# Substitutions in a nanobody against a bacterial NUDIX hydrolase

The starting design was a 119-residue nanobody (VHH) that could not be placed with any confidence on its target, a bacterial NUDIX hydrolase. All structures and binding outcomes here are computer predictions, not measurements.

Target sequence: MGIHDTFRFGAHAMIFNHENQVLLLKRTYGNKGWSLPGGAVDPGETIHQALFRECKEELGIDVMHPILIGIYYHSKINTQAAIFRCEIPEDAKIVLSTEHLDLKWFDLAALSESQRIRAEDALHFQGQVLSRTF

Starting nanobody: DVQLVESGGGLVQAGGSLRLSCAASGFTVNDYWMYWGRQAPGKGREWVSGIFASSRITAYAKSVKGRFTISRDNAKNTLYLQMNNLKPEDTALYYCARDVNGRPPDYYWGQGTQVTVSS

This is the structural model for those sequences.
């Protein structure tokens, strides 16, 4: 409630292939689940800077044409997540960081409910930034 | 029936090269996300490289970047892994895999081909 309350803040890339599948990475630590490329916004960064830095670290490439889709509050972890729809080059050579075990394209039907809602928001984005609570 | 048969493994000295092949039957390689994995003795499976359906997008683990190249030959329905500048750490059973309809964690995968890199 007060001015001193804080939130964690993240910036993540929603990347689709031509079959509208979503790119996820499997982490070696933390919850070890499948998640979007991206991570925490560091002090001194904008959400765009964090997006580019994290994607470069995790994928070894520069993502293109970021469009902010929404800012999603994940209540269990007190985190505001900025989700950007991004593109990658058609001949990209992705290089995973040592902090990831795998990368895979997921059908929307195979995503968790929150990840599927965010992906659907990105596919159907009409220019108005969204916010939701999970 | 879906089958994946790996070949081209063997014993090689450090710094050498090998080319692995994965002959596929029962499906068209170009229609699927295809990948190479490996498993060293006493270790879990490690993802190595992948090539996306109907595209030129490739992906590599950092440990093999610049040394390994994945490719496919659609006429032969075959996936390849060119491995250059091999290191003892590359010693493993190498297997190819096909993604199952884009759904984790399911893969069809072969029985593998052994690569042994001697110092």
């Amino acid at each position: 409630m007060g001015i001193h309350d804080t939130f964690r803040f993240g910036a993540h890339a929603m990347i689709f292939n031509h079959e509208n599948q979503v790119l996820l990475l499997k982490r070696t630590y933390g919850n070890k689940g499948w998640s979007l490329p991206g991570g925490a916004v560091d002090p001194g960064e904008t959400i765009h800077q964090a997006l580019f830095r994290e994607c470069k670290e995790e994928l070894g490439i520069d993502v293109m044409h970021p469009i902010l889709i929404g800012i999603y509050y994940h209540s269990k972890i007190n985190t505001q997540a900025a989700i950007f729809r991004c593109e990658i080059p058609e001949d990209a050579k992705i290089v995973l960081s040592t902090e990831h075990l795998d990368l895979k394209w997921f059908d929307l039907a195979a995503l968790s409910e929150s990840q599927r809602i965010r992906a659907e928001d990105a596919l159907h984005f009409q220019g108005q930034v969204l916010s939701r609570t999970f | 029936d879906v089958q994946l048969v790996e070949s081209g493994g063997g014993l090689v000295q450090a710094g050498g090269s090998l080319r692995l092949s994965c002959a596929a039957s029962g499906f068209t390689v170009n229609d699927y996300w295809m990948y190479w994995g490996r498993q060293a003795p006493g270790k879990g499976r490690e993802w190595v490289s992948g090539i996306f359906a109907s595209s030129r997008i490739t992906a590599y683990a950092k440990s093999v970047k610049g040394r390994f190249t994945i490719s496919r030959d659609n006429a032969k329905n075959t996936l390849y892994l060119q491995m250059n500048n091999l290191k003892p750490e590359d010693t493993a059973l190498y297997y190819c895999a096909r993604d199952v309809n884009g759904r984790p964690p399911d893969y069809y995968w072969g029985q593998g081909t052994q690569v042994t890199v001697s110092s």

Residues are numbered sequentially along each chain, not by an antibody scheme.

## Trial 1: Ser54Arg

Ser54Arg, in CDR2, was predicted to improve binding greatly and became the current lead. The nanobody now adopted a defined pose, with Arg54 forming a salt bridge to target Glu19. The long, positive side chain probably supplied an anchor that serine could not.

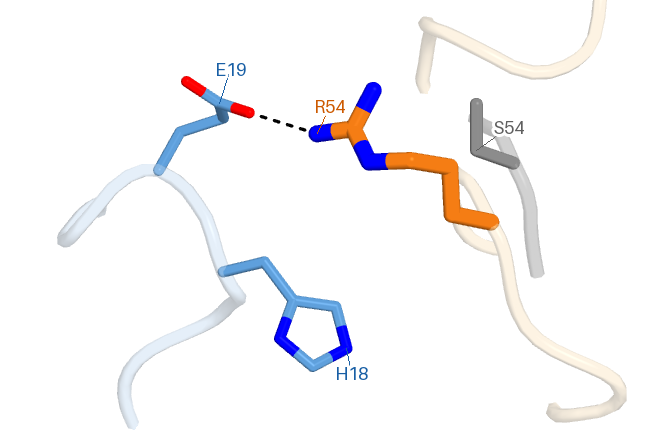
Ser54Arg near target His18 and Glu19, with the old side chain gray, the new one orange and target residues blue. Dashes in these pictures mark polar contacts in a single prediction; the text goes by what most predictions agree on, which may be fewer bonds.

## Trial 2: Arg56Asn

Predicted affinity was lower with Arg56Asn in CDR2, so arginine stayed. It had lain against target Asp91 and paired with its charge, whereas neutral asparagine offered only a hydrogen bond. Binder Asn101 also lost contact with target Gln21.

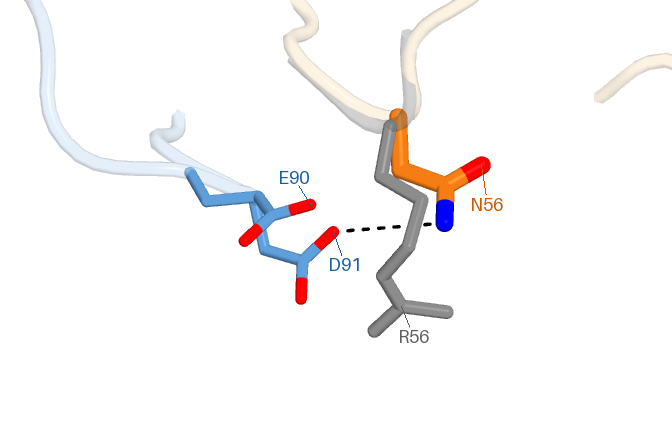
Arg56Asn beside target Glu90 and Asp91.

## Trial 3: Arg54Glu

Arg54Glu was predicted to impair binding and was dropped. The salt bridge to target Glu19 gave way to two neighboring negative charges, which presumably repelled each other. Binder Trp33, Arg56 and Asn101 lost interactions as well.

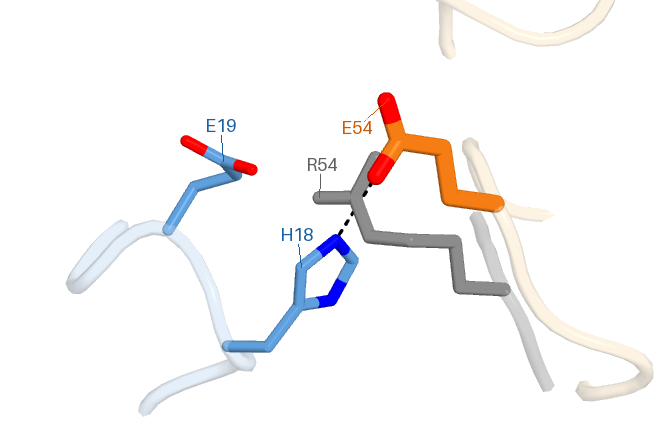
Arg54Glu beside target His18 and Glu19.

## Trial 4: Arg56Ser, Asn101Lys and Arg103Pro

Combining Arg56Ser with Asn101Lys and Arg103Pro in CDR3 gave far lower predicted affinity. In the current lead, Arg56 paired with target Asp91 and Arg103 with target Asp107, while Asn101 touched target Gln21 and bonded to Asp107 backbone to backbone. The discarded variant had no reliable pose, perhaps because two salt bridges vanished together.

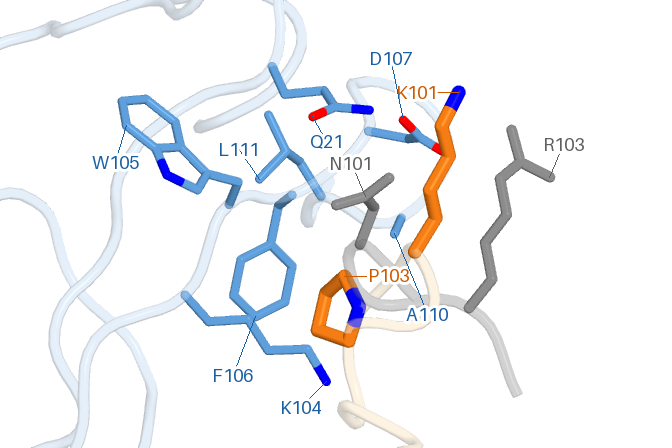
Asn101Lys and Arg103Pro, laid onto the earlier pose, near target Gln21 and Asp107.

## Trial 5: Arg56Ser and Tyr107Gln

The variant with Arg56Ser and Tyr107Gln was expected to be a far weaker binder and was set aside. It removed the charge paired with target Asp91 and the CDR3 ring resting on target Lys104. No dependable placement remained, though neither substitution could be blamed individually.

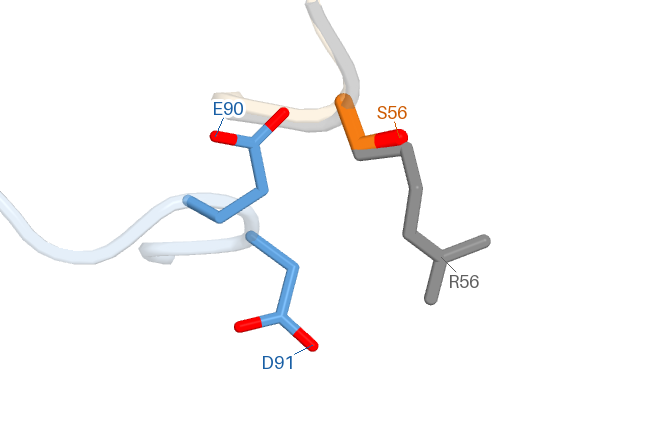
Arg56Ser near target Glu90 and Asp91.

## Trial 6: Phe52Leu

Phe52Leu in CDR2 raised predicted affinity and was carried forward. Phenylalanine had touched target Ile88, Ile94, Leu103 and Trp105; leucine kept only Trp105, and binder Trp47, Ile57 and Ala59 also lost contacts. Leucine may have fitted this hydrophobic patch more comfortably, but the contacts did not explain the gain.

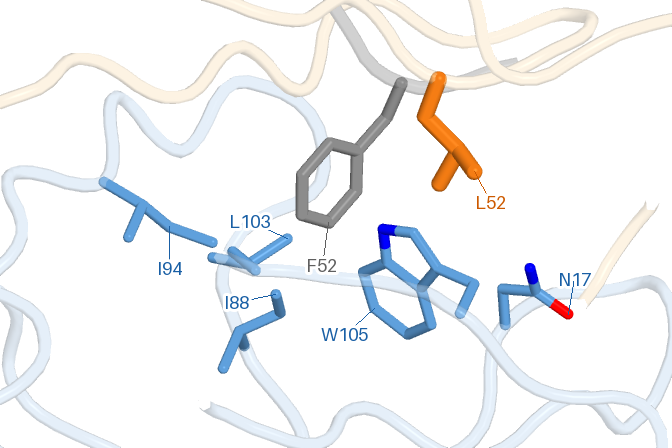
Phe52Leu among target Ile88, Ile94, Leu103 and Trp105.

## Trial 7: Trp33Asn, Asn101Lys and Pro105Asp

Together, Trp33Asn, Asn101Lys and Pro105Asp were predicted to improve binding, and all entered the current lead. In CDR1, Trp33 had covered target Leu103 and Trp105, whereas Asn33 met target Lys104. Nearby binder Tyr35 gained contacts along that strand.

In CDR3, Lys101 gave up asparagine's contacts with target Gln21 and Asp107, and Asp99 lost its salt bridge to target Lys104. However, Asp105 replaced an unengaged proline, forming a salt bridge to target Lys26 and a hydrogen bond to target Trp34. No substitution's share was isolated.

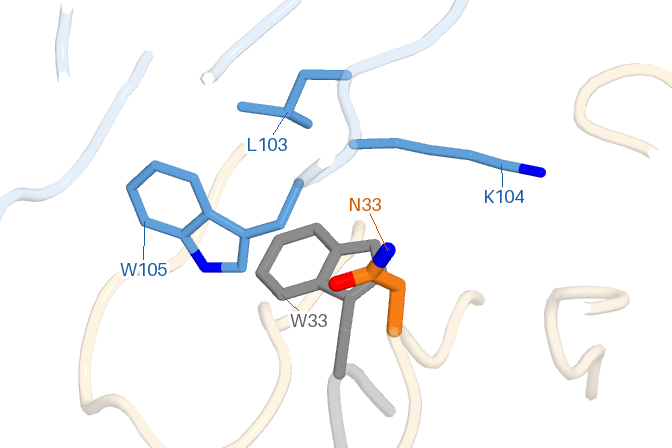
Trp33Asn beside target Leu103, Lys104 and Trp105.

## Trial 8: Tyr35Asp and Leu52Phe

Predicted affinity fell sharply with Tyr35Asp and Leu52Phe, and neither was kept. Tyr35 in CDR1 had hydrogen-bonded to target Asp102 and the Leu103 backbone; aspartate instead brought a like charge close to Asp102. Phe52 retained leucine's partners, target Leu103 and Trp105. Repulsion plausibly added to the cost of restoring phenylalanine.

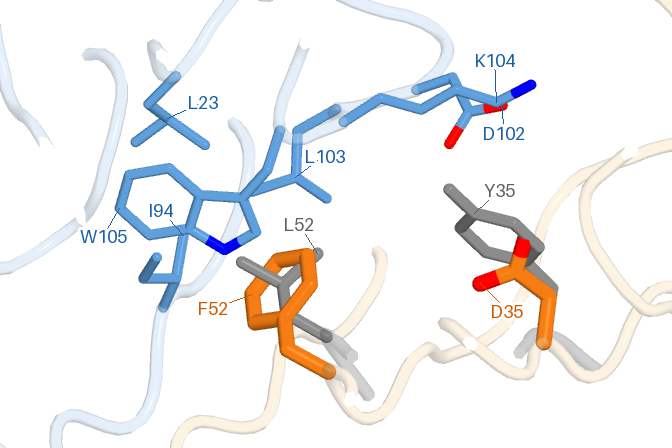
Leu52Phe and Tyr35Asp near target Asp102, Leu103 and Trp105.

## Trial 9: Tyr35Trp

Tyr35Trp was predicted to impair binding, leaving the current lead unchanged. Tryptophan preserved the contacts with target Asp102 and Lys104 but lost the hydrogen bond to the backbone of target Leu103. Its larger ring may have sat less easily against this strand.

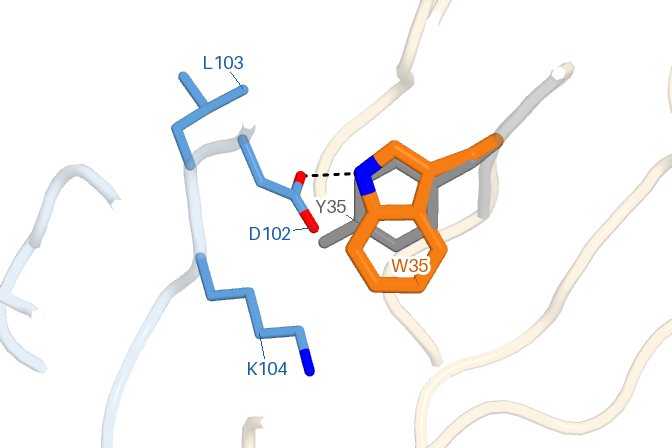
Tyr35Trp against target Asp102, Leu103 and Lys104.

## Trial 10: Leu52Ile

With Leu52Ile, the nanobody was expected to be a weaker binder, so leucine remained. Isoleucine reached target Trp105 but no longer Leu103, and binder Tyr35 lost several interactions. Branching closer to the backbone may have altered the local fit.

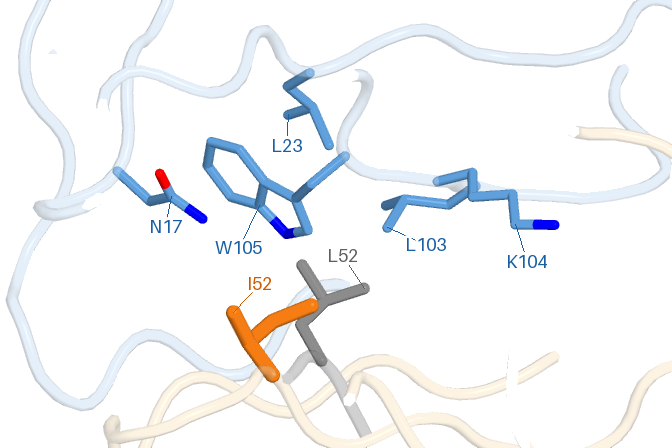
Leu52Ile near target Leu103 and Trp105.

## Trial 11: Tyr35Trp, Asp99Asn and Pro104Asn

Tyr35Trp, Asp99Asn and Pro104Asn jointly gave much lower predicted affinity and were rejected. Trp35 only grazed target Asp102, and Asn99 in CDR3 had a looser contact with target Lys104. Asn104 kept proline's backbone bond to target Lys104 and its contact with Phe106, but lost target Trp34. Several small losses may have accumulated.

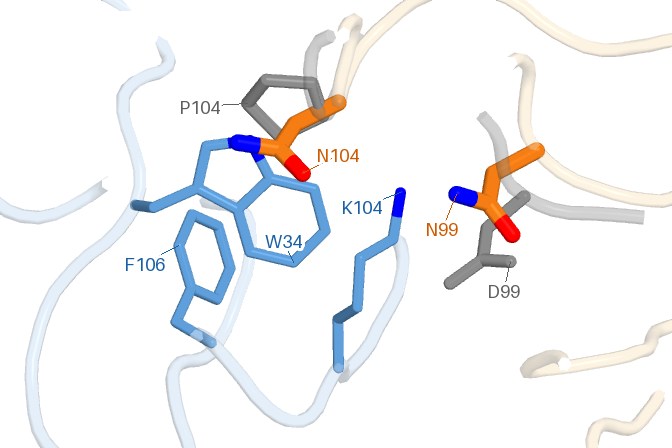
Pro104Asn and Asp99Asn with target Trp34, Lys104 and Phe106.

## Trial 12: Tyr35Leu and Ala53Pro

Tyr35Leu with Ala53Pro was expected to make a stronger binder and became the current lead. Pro53 in CDR2 settled against target Trp105, which alanine had only brushed. Leu35 lost tyrosine's hydrogen bonds and scarcely reached target Asp102, while binder Trp47 and Ile57 also shed contacts. Proline can stiffen a loop and sits well against aromatic rings, but its contribution was not tested separately.

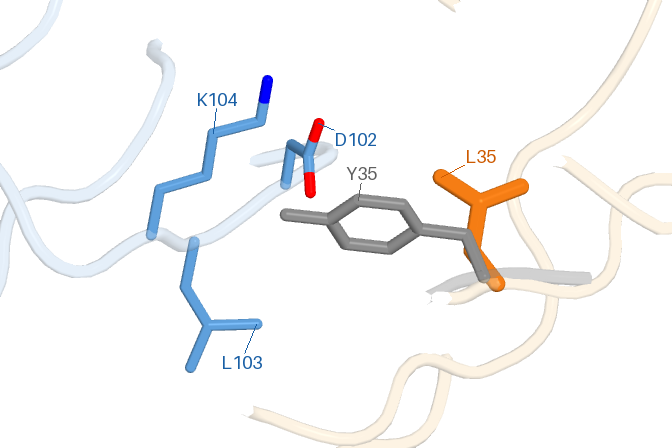
Tyr35Leu beside target Asp102, Leu103 and Lys104.

## Trial 13: Ala59Arg

Ala59Arg in CDR2 was predicted to impair binding severely and was dropped. Alanine's methyl group had nestled against target Ile94 and Leu103; with arginine, the nanobody could not be placed reliably. That hydrophobic spot probably could not accommodate a long, charged side chain.

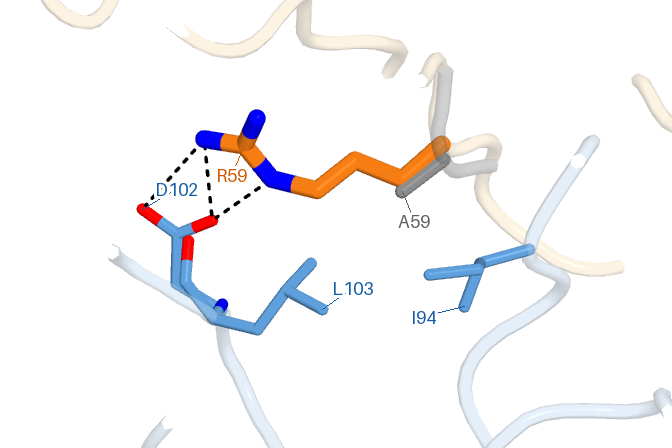
Ala59Arg near target Ile94, Asp102 and Leu103.

## Trial 14: Pro53Leu and Thr58Trp

Predicted affinity was far lower with Pro53Leu and Thr58Trp, both in CDR2, and the current lead stood. Leu53 still met target Trp105, and Trp58 kept the backbone hydrogen bonds to target Ala92 and Ile94 while adding contact with Lys93. Binder Asn33 and Trp47 even gained interactions, so the contacts left this loss unexplained.

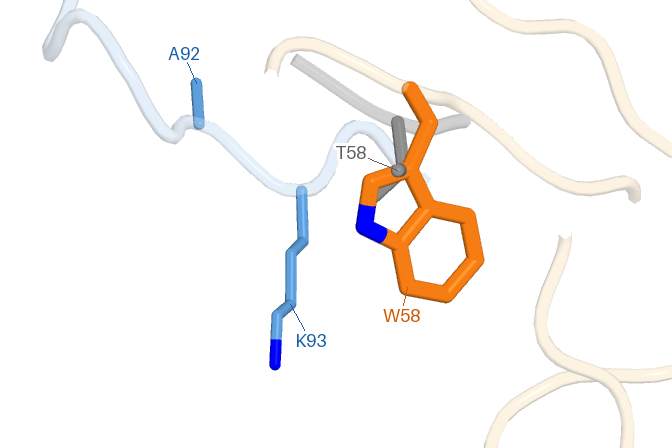
Thr58Trp beside target Ala92 and Lys93.

## Trial 15: Thr58Ser

Thr58Ser left predicted affinity essentially unchanged, and threonine was retained. Both residues hydrogen-bonded to target Ala92 and Ile94 through the main chain, suggesting that threonine's extra methyl group mattered little.

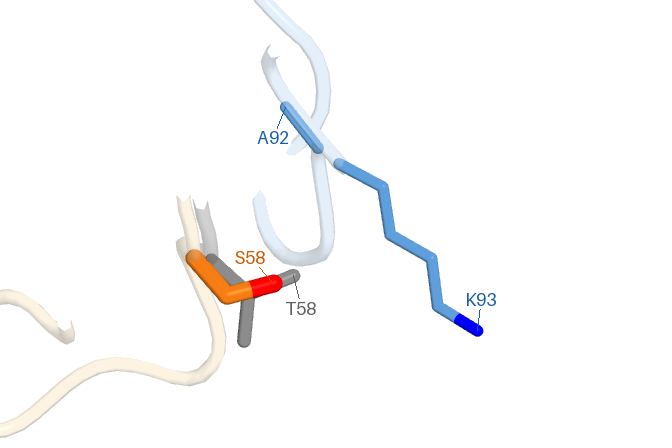
Thr58Ser next to target Ala92 and Lys93.

## Trial 16: Arg54His and Tyr107Arg

Arg54His plus Tyr107Arg was predicted to impair binding and was not adopted. The shorter, mostly neutral histidine hardly reached target Glu19. Arg107 formed a salt bridge to target Asp102, replacing tyrosine's hydrogen bond there and its contact with target Lys104. The new charge pair apparently did not cover the losses.

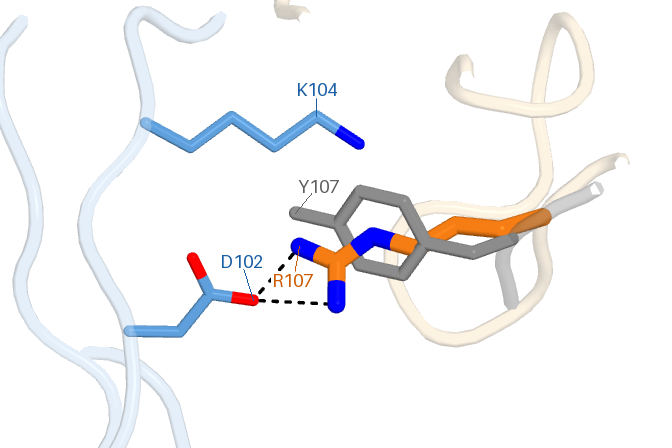
Tyr107Arg near target Asp102 and Lys104.

## Trial 17: Leu52Met

Leu52Met lowered predicted affinity, so leucine stayed. Methionine touched the same target residues, Leu103 and Trp105, and binder Asn33 and Trp47 gained interactions. The contacts did not account for the result, although ordering a more flexible side chain may have carried a cost.

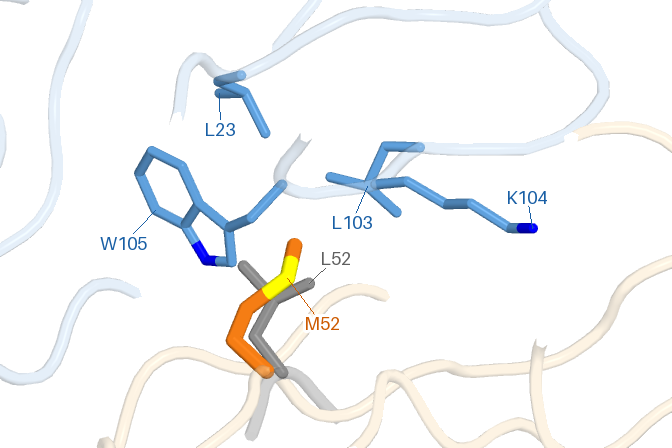
Leu52Met beside target Leu103 and Trp105.

## Trial 18: Arg54Tyr and Asp105Glu

A weaker binder was expected from Arg54Tyr with Asp105Glu, and neither was kept. Glu105 preserved aspartate's bonds to target Lys26 and Trp34, while Tyr54 leaned on target Glu19 without a salt bridge. That missing charge pair seemed the likelier cause, though the substitutions were not separated.

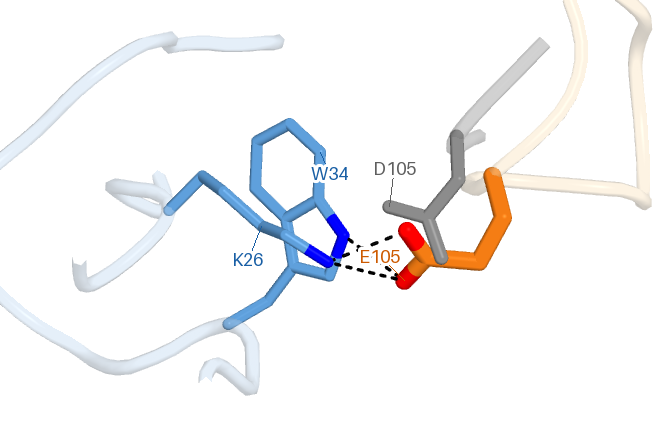
Asp105Glu with target Lys26 and Trp34.

## The best design and what the target wants

The design from trial 12 ranked best, with a confidently modelled interface and far higher predicted affinity than the start. It carried Trp33Asn, Tyr35Leu, Phe52Leu, Ala53Pro, Ser54Arg, Asn101Lys and Pro105Asp.

Final nanobody: DVQLVESGGGLVQAGGSLRLSCAASGFTVNDYNMLWGRQAPGKGREWVSGILPRSRITAYAKSVKGRFTISRDNAKNTLYLQMNNLKPEDTALYYCARDVKGRPDDYYWGQGTQVTVSS

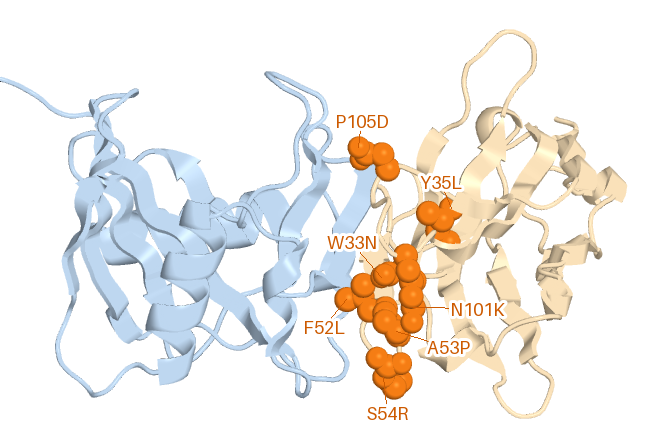
The final complex, with the target pale blue, the binder pale orange and side chains that differ from the start as orange spheres.

CDR2 and the adjoining framework carried much of the interface. Binder Thr58 and Tyr60 paired their backbones with the target stretch spanning Ala92, Ile94 and Leu96, while framework Trp47 lay against target Leu96, Leu101 and Asp102.

Around that pairing, the predictions favor arginines at binder positions 54 and 56, facing target Glu19 and Asp91. On the hydrophobic patch, they favor leucine at 52 over phenylalanine, isoleucine or methionine, and a small residue at 59. Threonine and serine serve about equally at 58.

Support for the other preferences comes from combined substitutions: Pro53 against target Trp105, Pro104 against target Trp34 and Phe106, an acid at 105 for target Lys26, and Asn33 and Tyr107 beside target Lys104.

The predictions argue against negative charge at binder position 54 and probably 35, tryptophan at 35, and arginine at 59. They also suggest that fit matters more than extra contacts, since several variants that added contacts had lower predicted affinity.